# Substitutions in a nanobody against a Yersinia tail fiber assembly protein

The target is the tail fiber assembly protein of Yersinia enterocolitica.

Target sequence: PSPSQKAVFISQAKIDKSKLMSDASDKIETLKDRIEAGQDKTAELTLWKSYRIALDDVDVSAAPDIEWPVAPDAVSTEA

Starting nanobody, numbered sequentially rather than by an antibody scheme: QVQLQESGGGVVGPGGSLRLACAFSGRTSSINAMAWFRQTPGEERDFVAAITKGGKHTSYGDFVEGRFTITRDNAKNTVNLQMNFLKPEDTADYYCAAGYFSTDESLYLYWGQGTQVTVSS

Here is the predicted structure of the unmutated complex.
Amino acid sequence: PSPSQKAVFISQAKIDKSKLMSDASDKIETLKDRIEAGQDKTAELTLWKSYRIALDDVDVSAAPDIEWPVAPDAVSTEA
Amino acid sequence: QVQLQESGGGVVGPGGSLRLACAFSGRTSSINAMAWFRQTPGEERDFVAAITKGGKHTSYGDFVEGRFTITRDNAKNTVNLQMNFLKPEDTADYYCAAGYFSTDESLYLYWGQGTQVTVSS
Repeated sequence: PSPSQKAVFISQAKIDKSKLMSDASDKIETLKDRIEAGQDKTAELTLWKSYRIALDDVDVSAAPDIEWPVAPDAVSTEA
Repeated sequence: QVQLQESGGGVVGPGGSLRLACAFSGRTSSINAMAWFRQTPGEERDFVAAITKGGKHTSYGDFVEGRFTITRDNAKNTVNLQMNFLKPEDTADYYCAAGYFSTDESLYLYWGQGTQVTVSS
């Protein structure tokens, strides 16, 4: 792709990463609240924290050739 | 399916070095990290090292004490464990695993068959 096209891909990837990170953070905070309320969610919380680390690992400068981590609940429902 | 195959195990004297490799193939969409674990008979698996898909994050078990280095080669679809200054207590079956970046073995969905490392005087 041209330098202009590359810049657009990178900008979009930054937006996508930010949204996914925010969604993961919201899920993590909700899981913490559920654990404090007595629900058995420690395994799910650990998995979501690991997913957020995987998101952080994404190098947006590789756009458009990015392999995004799959969210824990997407893998569960796809099975 | 993800397929994992370890190699590079063997017998070495104390203070020696070995380089383990893990080749993977198959669908990788649910793979965010690869790791090495080890197990001696009658004991629980111990976490050795992990690396994220992009390579930006690594983690090591406390017993490693700087002696091992995990790296990945995306062109060859391999993850390597360089083991230096080996001690008899490093003797174990070494397993490659793929899943989420964690020291917790339950987050790893796919496992290899293992490769034996023996450190003997």

None of these binders was made or assayed, so every structure and binding effect is a prediction.

Mutant 1. T28D/T52I/G54A changes CDR1 and CDR2. The binder's Thr28 grazes target Glu67, while Thr52 and the Gly54 backbone hydrogen-bond to target Asp57. The mutant is predicted to bind worse than the starting design, and its position on the target is uncertain. Isoleucine cannot supply threonine's side-chain hydrogen bond, which may account for part of the loss.

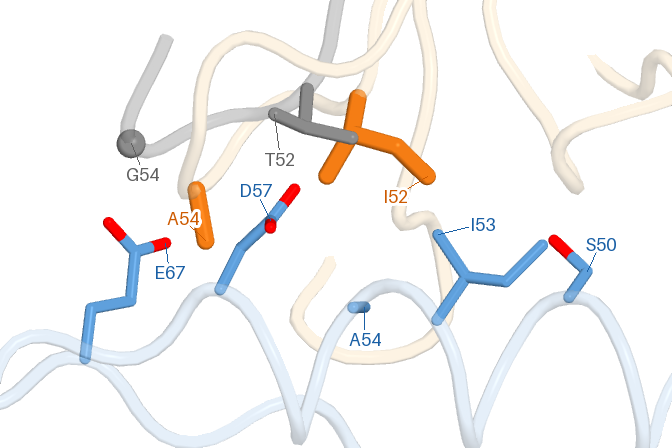
T52I and G54A near target Ala54, Asp57 and Glu67, with old side chains gray, new ones orange and target residues blue. In every panel, a dashed line is a polar contact in that particular model; the discussion ignores those that don't recur across predictions.

Mutant 2. In T52H/H57N/Y100W, the binder's Thr52 and His57 both lie against target Asp57, and His57 also touches Ile53 and hydrogen-bonds to Asp56. Tyr100, in CDR3, rests on target Leu47, Ser50 and Tyr51 and hydrogen-bonds to the Val70 backbone. The combination is predicted to be deleterious. No reliable complex emerges, perhaps because larger rings at 52 and 100 crowd existing contacts.

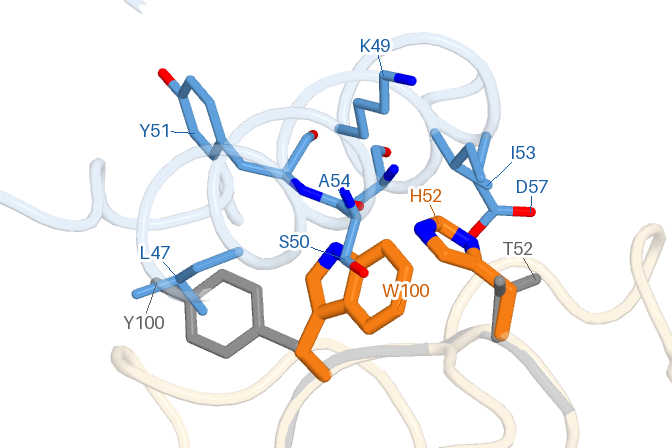
Y100W and T52H overlaid on the earlier pose, near target Leu47, Ser50, Tyr51 and Asp57.

Mutant 3. S29W/K53Y/F101S alters all three CDRs. Ser29 brushes target Val70, Lys53 forms a salt bridge with target Glu67, and Phe101 leans on target Ile53 while its backbone hydrogen-bonds to Ser50. Predicted binding is worse, with no dependable pose. Serine could keep that backbone bond but offers little to cover the hydrophobic Ile53, one possible cost among three.

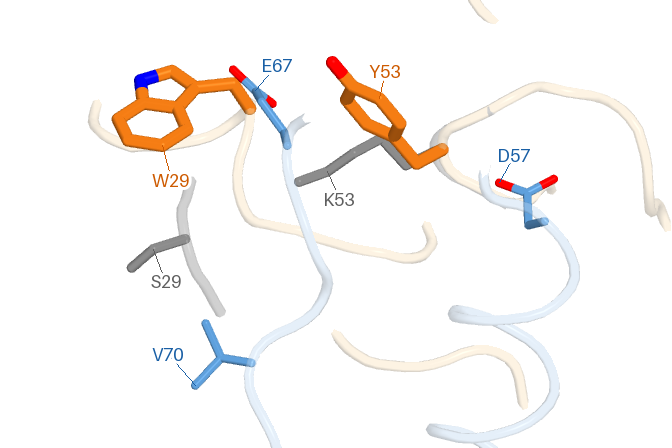
S29W and K53Y overlaid on the earlier pose, near target Asp57, Glu67 and Val70.

Mutant 4. S29A/G55P/F101I replaces Ser29 and Gly55, which lightly touch target Val70 and Asp57 respectively, and Phe101, the partner of target Ile53. These substitutions are predicted to be deleterious, and the binder cannot be placed with confidence. Proline restricts the backbone and has no amide hydrogen, so it may distort the CDR2 turn.

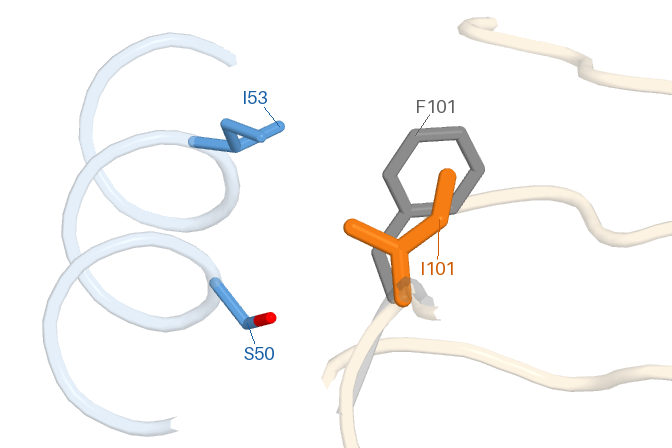
F101I overlaid on the earlier pose, beside target Ser50 and Ile53.

Mutant 5. S29T/N32Y/G54Y again starts from the original design, where Ser29 skims target Val70, Asn32 sits against target Ala54, and Gly54 bonds to Asp57 through its backbone. The mutant is predicted to bind better and becomes the best design so far. Tyr32 keeps the Ala54 contact, reaches target Pro69 and hydrogen-bonds to the Val70 backbone. Tyr54 retains the backbone bond and lies across target Asp57, Val58 and Asp59, while Thr29 only grazes Glu67. The two rings probably help by covering surface that the smaller residues left open.

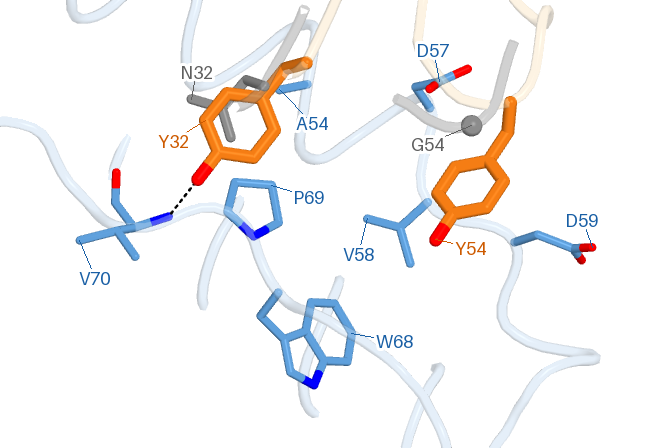
N32Y and G54Y near target Ala54, Asp57, Val58, Asp59, Pro69 and Val70.

Mutant 6. Y32F/T52H removes two hydroxyls from mutant 5: that of Tyr32, bonded to the target's Val70 backbone, and that of Thr52, bonded to target Asp57. The pair is predicted to be strongly deleterious and yields no trustworthy pose. Either lost hydroxyl could matter, although T52H also appeared in mutant 2, which makes histidine's bulk a suspect.

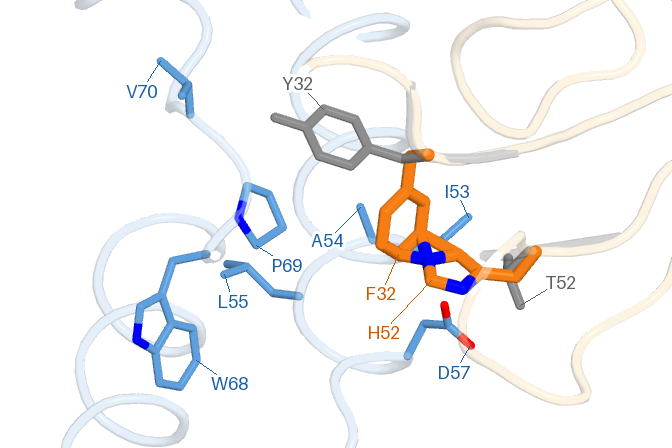
Y32F and T52H overlaid on the earlier pose, near target Ala54, Asp57, Pro69 and Val70.

Mutant 7. T28R/G55H/L107V changes Thr28 and Gly55, at the fringes of target Glu67 and Asp57, and CDR3's Leu107, which rests on target Thr46. It is predicted to bind worse than mutant 5, with an uncertain placement. Valine may be too short to reach the target helix, or histidine may fit the CDR2 turn poorly.

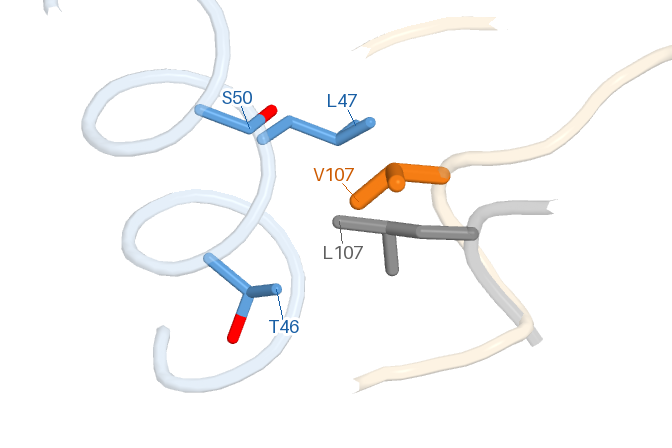
L107V near target Thr46, Leu47 and Ser50.

Mutant 8. K53N/L107Y replaces Lys53, which has a salt bridge to target Glu67 and a backbone bond to Asp57, and Leu107, which contacts target Thr46. The change is predicted to be beneficial, making this the best design so far. Asn53 keeps only the backbone bond, and Tyr107 covers both Thr46 and Leu47. The binder shifts: Tyr32 gains target Ser50 and Tyr51, Tyr54 hydrogen-bonds to the Glu67 backbone, and Tyr100 leaves Ser50. The broader packing seems to outweigh the lost salt bridge.

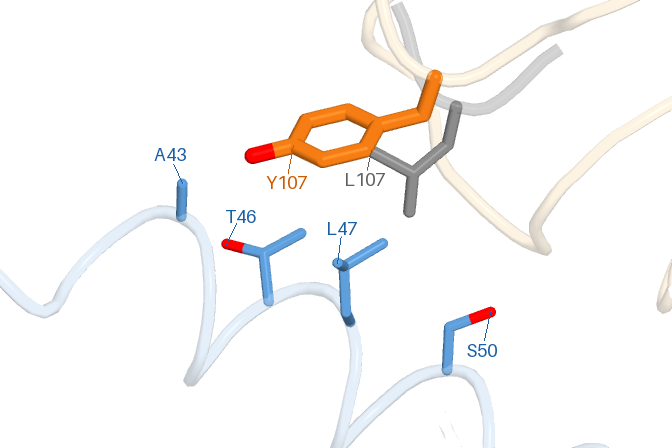
L107Y near target Ala43, Thr46, Leu47 and Ser50.

Mutant 9. G55K/K56R changes two binder residues whose backbones now hydrogen-bond to target Asp57. Lys56 also forms a salt bridge with target Asp56 and sits close to the similarly charged target Lys17. The mutant is predicted to bind much worse than mutant 8, and its pose is unreliable. Extra positive charge near Lys17 could be unfavorable, as could the loss of glycine's flexibility.

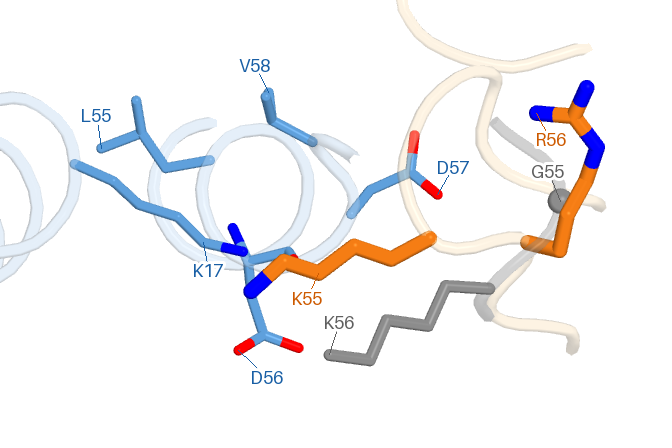
K56R and G55K overlaid on the earlier pose, near target Lys17, Asp56 and Asp57.

Mutant 10. In Y32V/G55S/Y100F, the outgoing Tyr32 contacts target Ser50, Tyr51, Ala54, Pro69 and Val70. Gly55 bonds to target Asp57, and Tyr100 lies on target Leu47. The predicted effect is strongly deleterious. The pose shifts, and although Ser55 and Phe100 preserve their predecessors' contacts, Val32 reaches only Ala54. The likeliest cause is that valine cannot span the target's helix and neighboring loop.

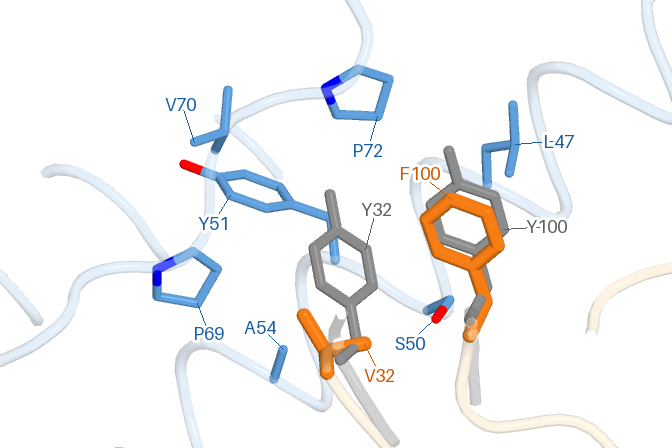
Y32V and Y100F near target Leu47, Ser50, Tyr51, Ala54, Pro69 and Val70.

Mutant 11. G55H/Y100I/F101S replaces Gly55, beside target Asp57, and the two CDR3 rings that cover target Leu47 and Ile53. Binding is predicted to be far worse, and no convincing complex forms in the model. Removing both rings may leave the helix poorly covered, but G55H and F101S each appeared in earlier unfavorable mutants, so the blame cannot be divided.

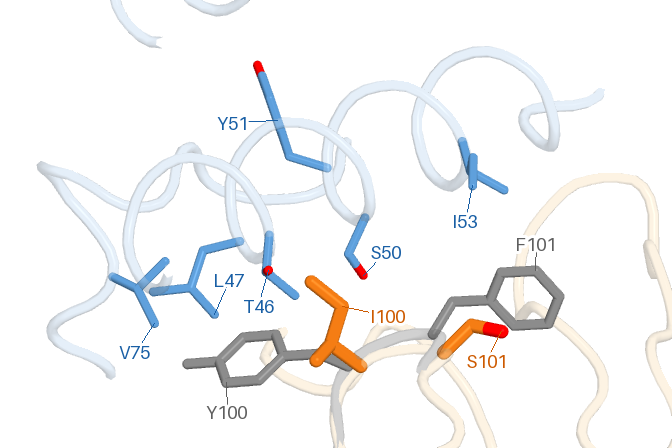
Y100I and F101S overlaid on the earlier pose, near target Leu47, Ser50 and Ile53.

Mutant 12. T29S/T52S/Y54S puts serine at three positions. Thr29 now shares a backbone-to-backbone hydrogen bond with target Val70, Thr52 bonds to and presses against Asp57, and Tyr54 spans target Asp57 to Asp59 while bonding to the Glu67 backbone. This mutant is predicted to bind much worse, leaving the pose in doubt. Serine keeps a hydroxyl at each site, which suggests that reach and packing matter as well.

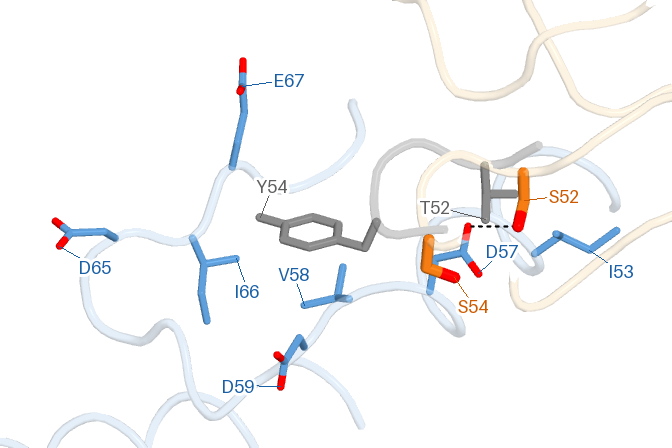
Y54S and T52S near target Asp57, Val58, Asp59 and Glu67.

Mutant 13. Y54N/S102R exchanges Tyr54, which contacts target Asp57, Val58, Asp59 and Glu67, and CDR3's Ser102, which has no consistent partner. Together they are predicted to be strongly deleterious. The binder adopts a different pose, with Arg102 against target Ala71 and salt-bridged to Asp73, and Asn54 just grazing Glu67. The new ion pair apparently cannot make up for the lost CDR2 contacts.

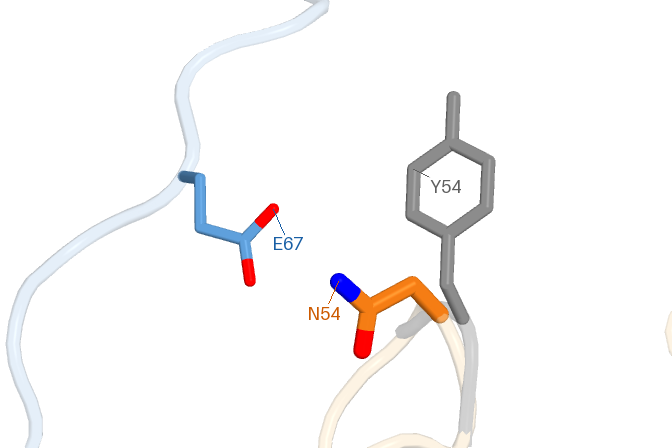
Y54N near target Glu67, with the old binder overlaid on the new pose.

Mutant 14. Y32E/G55P/F101W changes Tyr32, which bridges the target helix and Pro69, Gly55, bonded to target Asp57, and Phe101, on target Ile53. The mutant is predicted to bind far worse, with no well-defined placement. Glutamate would bring charge onto the nonpolar Ala54 and Pro69, and proline may again disturb CDR2, so tryptophan cannot be judged alone.

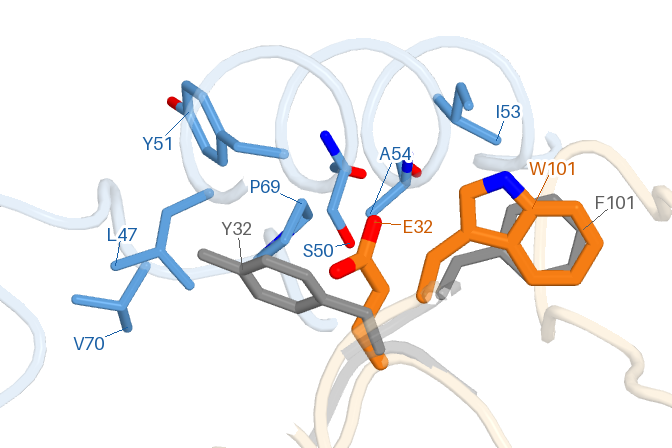
Y32E and F101W overlaid on the earlier pose, near target Ser50, Ile53, Ala54 and Pro69.

Mutant 15. S30G/Y100K/Y107L replaces Ser30, in slight contact with target Val75, Tyr100, on target Leu47, and Tyr107, on Thr46 and Leu47. The set is predicted to be roughly neutral, and mutant 8 remains the best design so far. Gly30 has no stable contact, Lys100 brushes Leu47 and Ser50, and Leu107 keeps only Leu47. Tyr32 loses target Ser50 and Tyr51, and Tyr54 loses its Glu67 bond. The contacts do not explain why this costs so little, but these three positions appear tolerant.

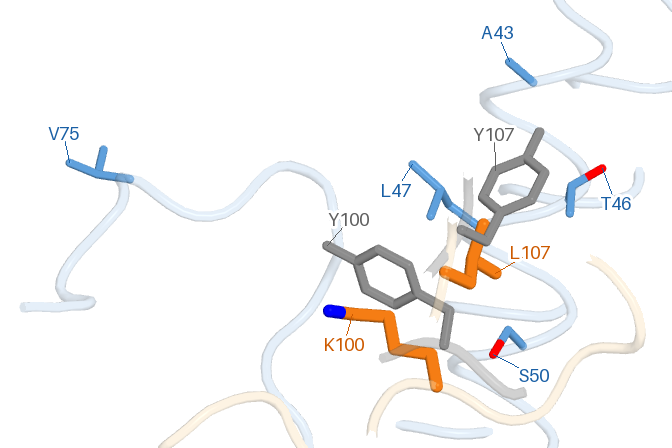
Y107L and Y100K near target Thr46, Leu47 and Ser50.

Mutant 16. T29K/H57K puts lysine in place of Thr29, backbone-bonded to target Val70, and His57, which lies on target Ile53 and Asp57 and hydrogen-bonds to Asp56. A large deleterious effect is predicted, and the binding mode is unresolved. Despite the nearby aspartates, a flexible lysine may not reproduce histidine's combination of flat packing and directed hydrogen bonding.

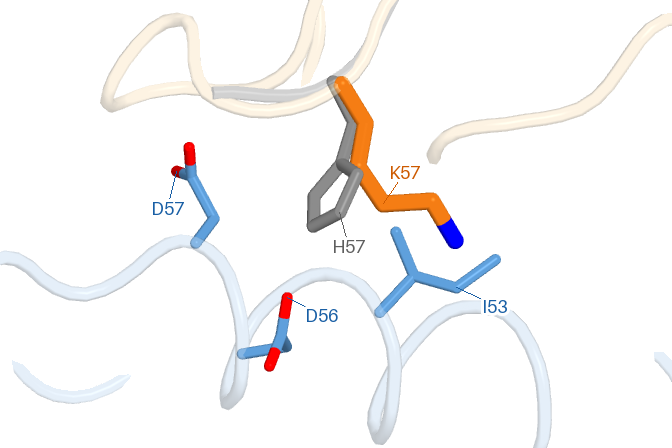
H57K overlaid on the earlier pose, near target Ile53, Asp56 and Asp57.

Mutant 17. R27N/Y100F/S102T changes Arg27 and Ser102, neither in steady contact with the target, and Tyr100, on target Leu47. It is predicted to bind better than mutant 8 and takes over as the best design so far. Phe100 stays on Leu47, Thr102 lightly touches target Thr46, and Asn27 has no regular partner. These small differences do not explain the gain, but they suggest that Y100F was not the main problem in mutant 10.

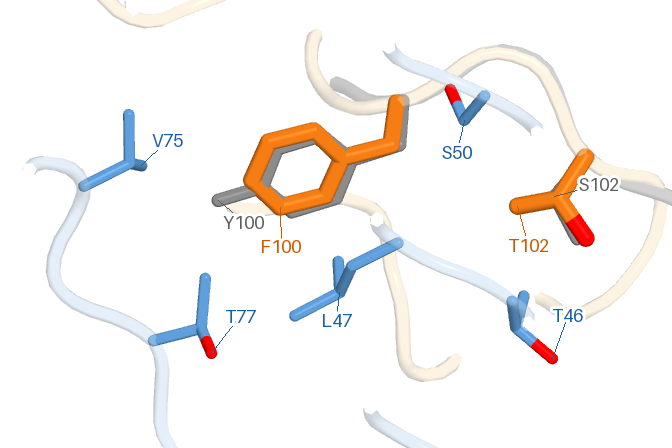
Y100F and S102T near target Thr46, Leu47 and Ser50.

Mutant 18. Y32H/F100L replaces Tyr32, which reaches from target Ser50, Tyr51 and Ala54 to Pro69 and Val70, and Phe100, on target Leu47. Relative to mutant 17, the pair is predicted to be deleterious. Leu100 contacts Leu47 and Ser50. His32 keeps the helix contacts and adds hydrogen bonds to Ser50, but loses Pro69 and Val70. The shorter side chain's failure to reach that loop is the probable cost.

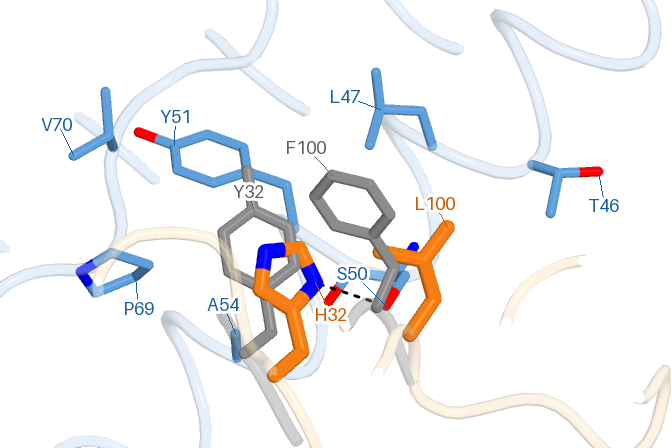
Y32H and F100L near target Leu47, Ser50, Tyr51, Ala54, Pro69 and Val70.

The best design overall is mutant 17, carrying R27N/S29T/N32Y/K53N/G54Y/Y100F/S102T/L107Y. Its interface is modelled with confidence, and it is predicted to bind far better than the starting nanobody.

Final sequence: QVQLQESGGGVVGPGGSLRLACAFSGNTTSIYAMAWFRQTPGEERDFVAAITNYGKHTSYGDFVEGRFTITRDNAKNTVNLQMNFLKPEDTADYYCAAGFFTTDESYYLYWGQGTQVTVSS

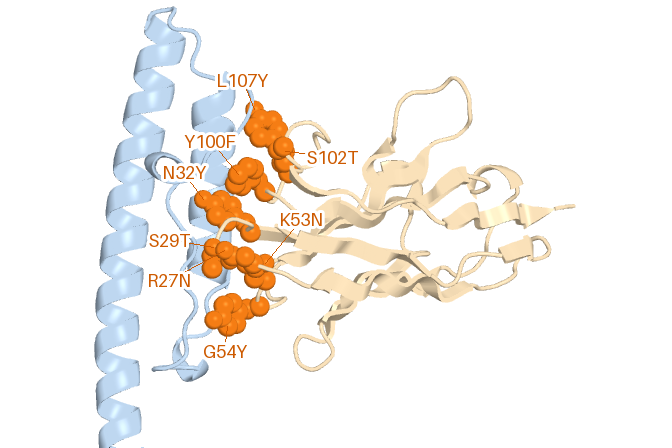
The whole final complex, with the target pale blue, the binder pale orange and side chains that differ from the start as orange spheres.

The predictions favor a binder that wraps CDR2 around target Asp57, using Thr52 and the backbone of residues 53 to 56 for hydrogen bonds, with Lys56 and His57 engaging target Asp56. They also favor two tyrosines: one at 32, linking the target helix to Pro69 and Val70, and one at 54, covering Asp57 to Asp59 and bonding to the Glu67 backbone. In CDR3, they favor Phe101 on target Ile53 and rings at 100 and 107 over Thr46 and Leu47, although those two positions are more forgiving.

The changes to avoid are shortening the side chains at 32 or 54 and replacing the binder's Thr52, Gly55, His57 or Phe101. Every mutant that did so is predicted to bind worse, though each carried other substitutions too. Salt bridges alone are a poor guide: the modelled interface improves after losing one to Glu67 and worsens after gaining one to Asp73.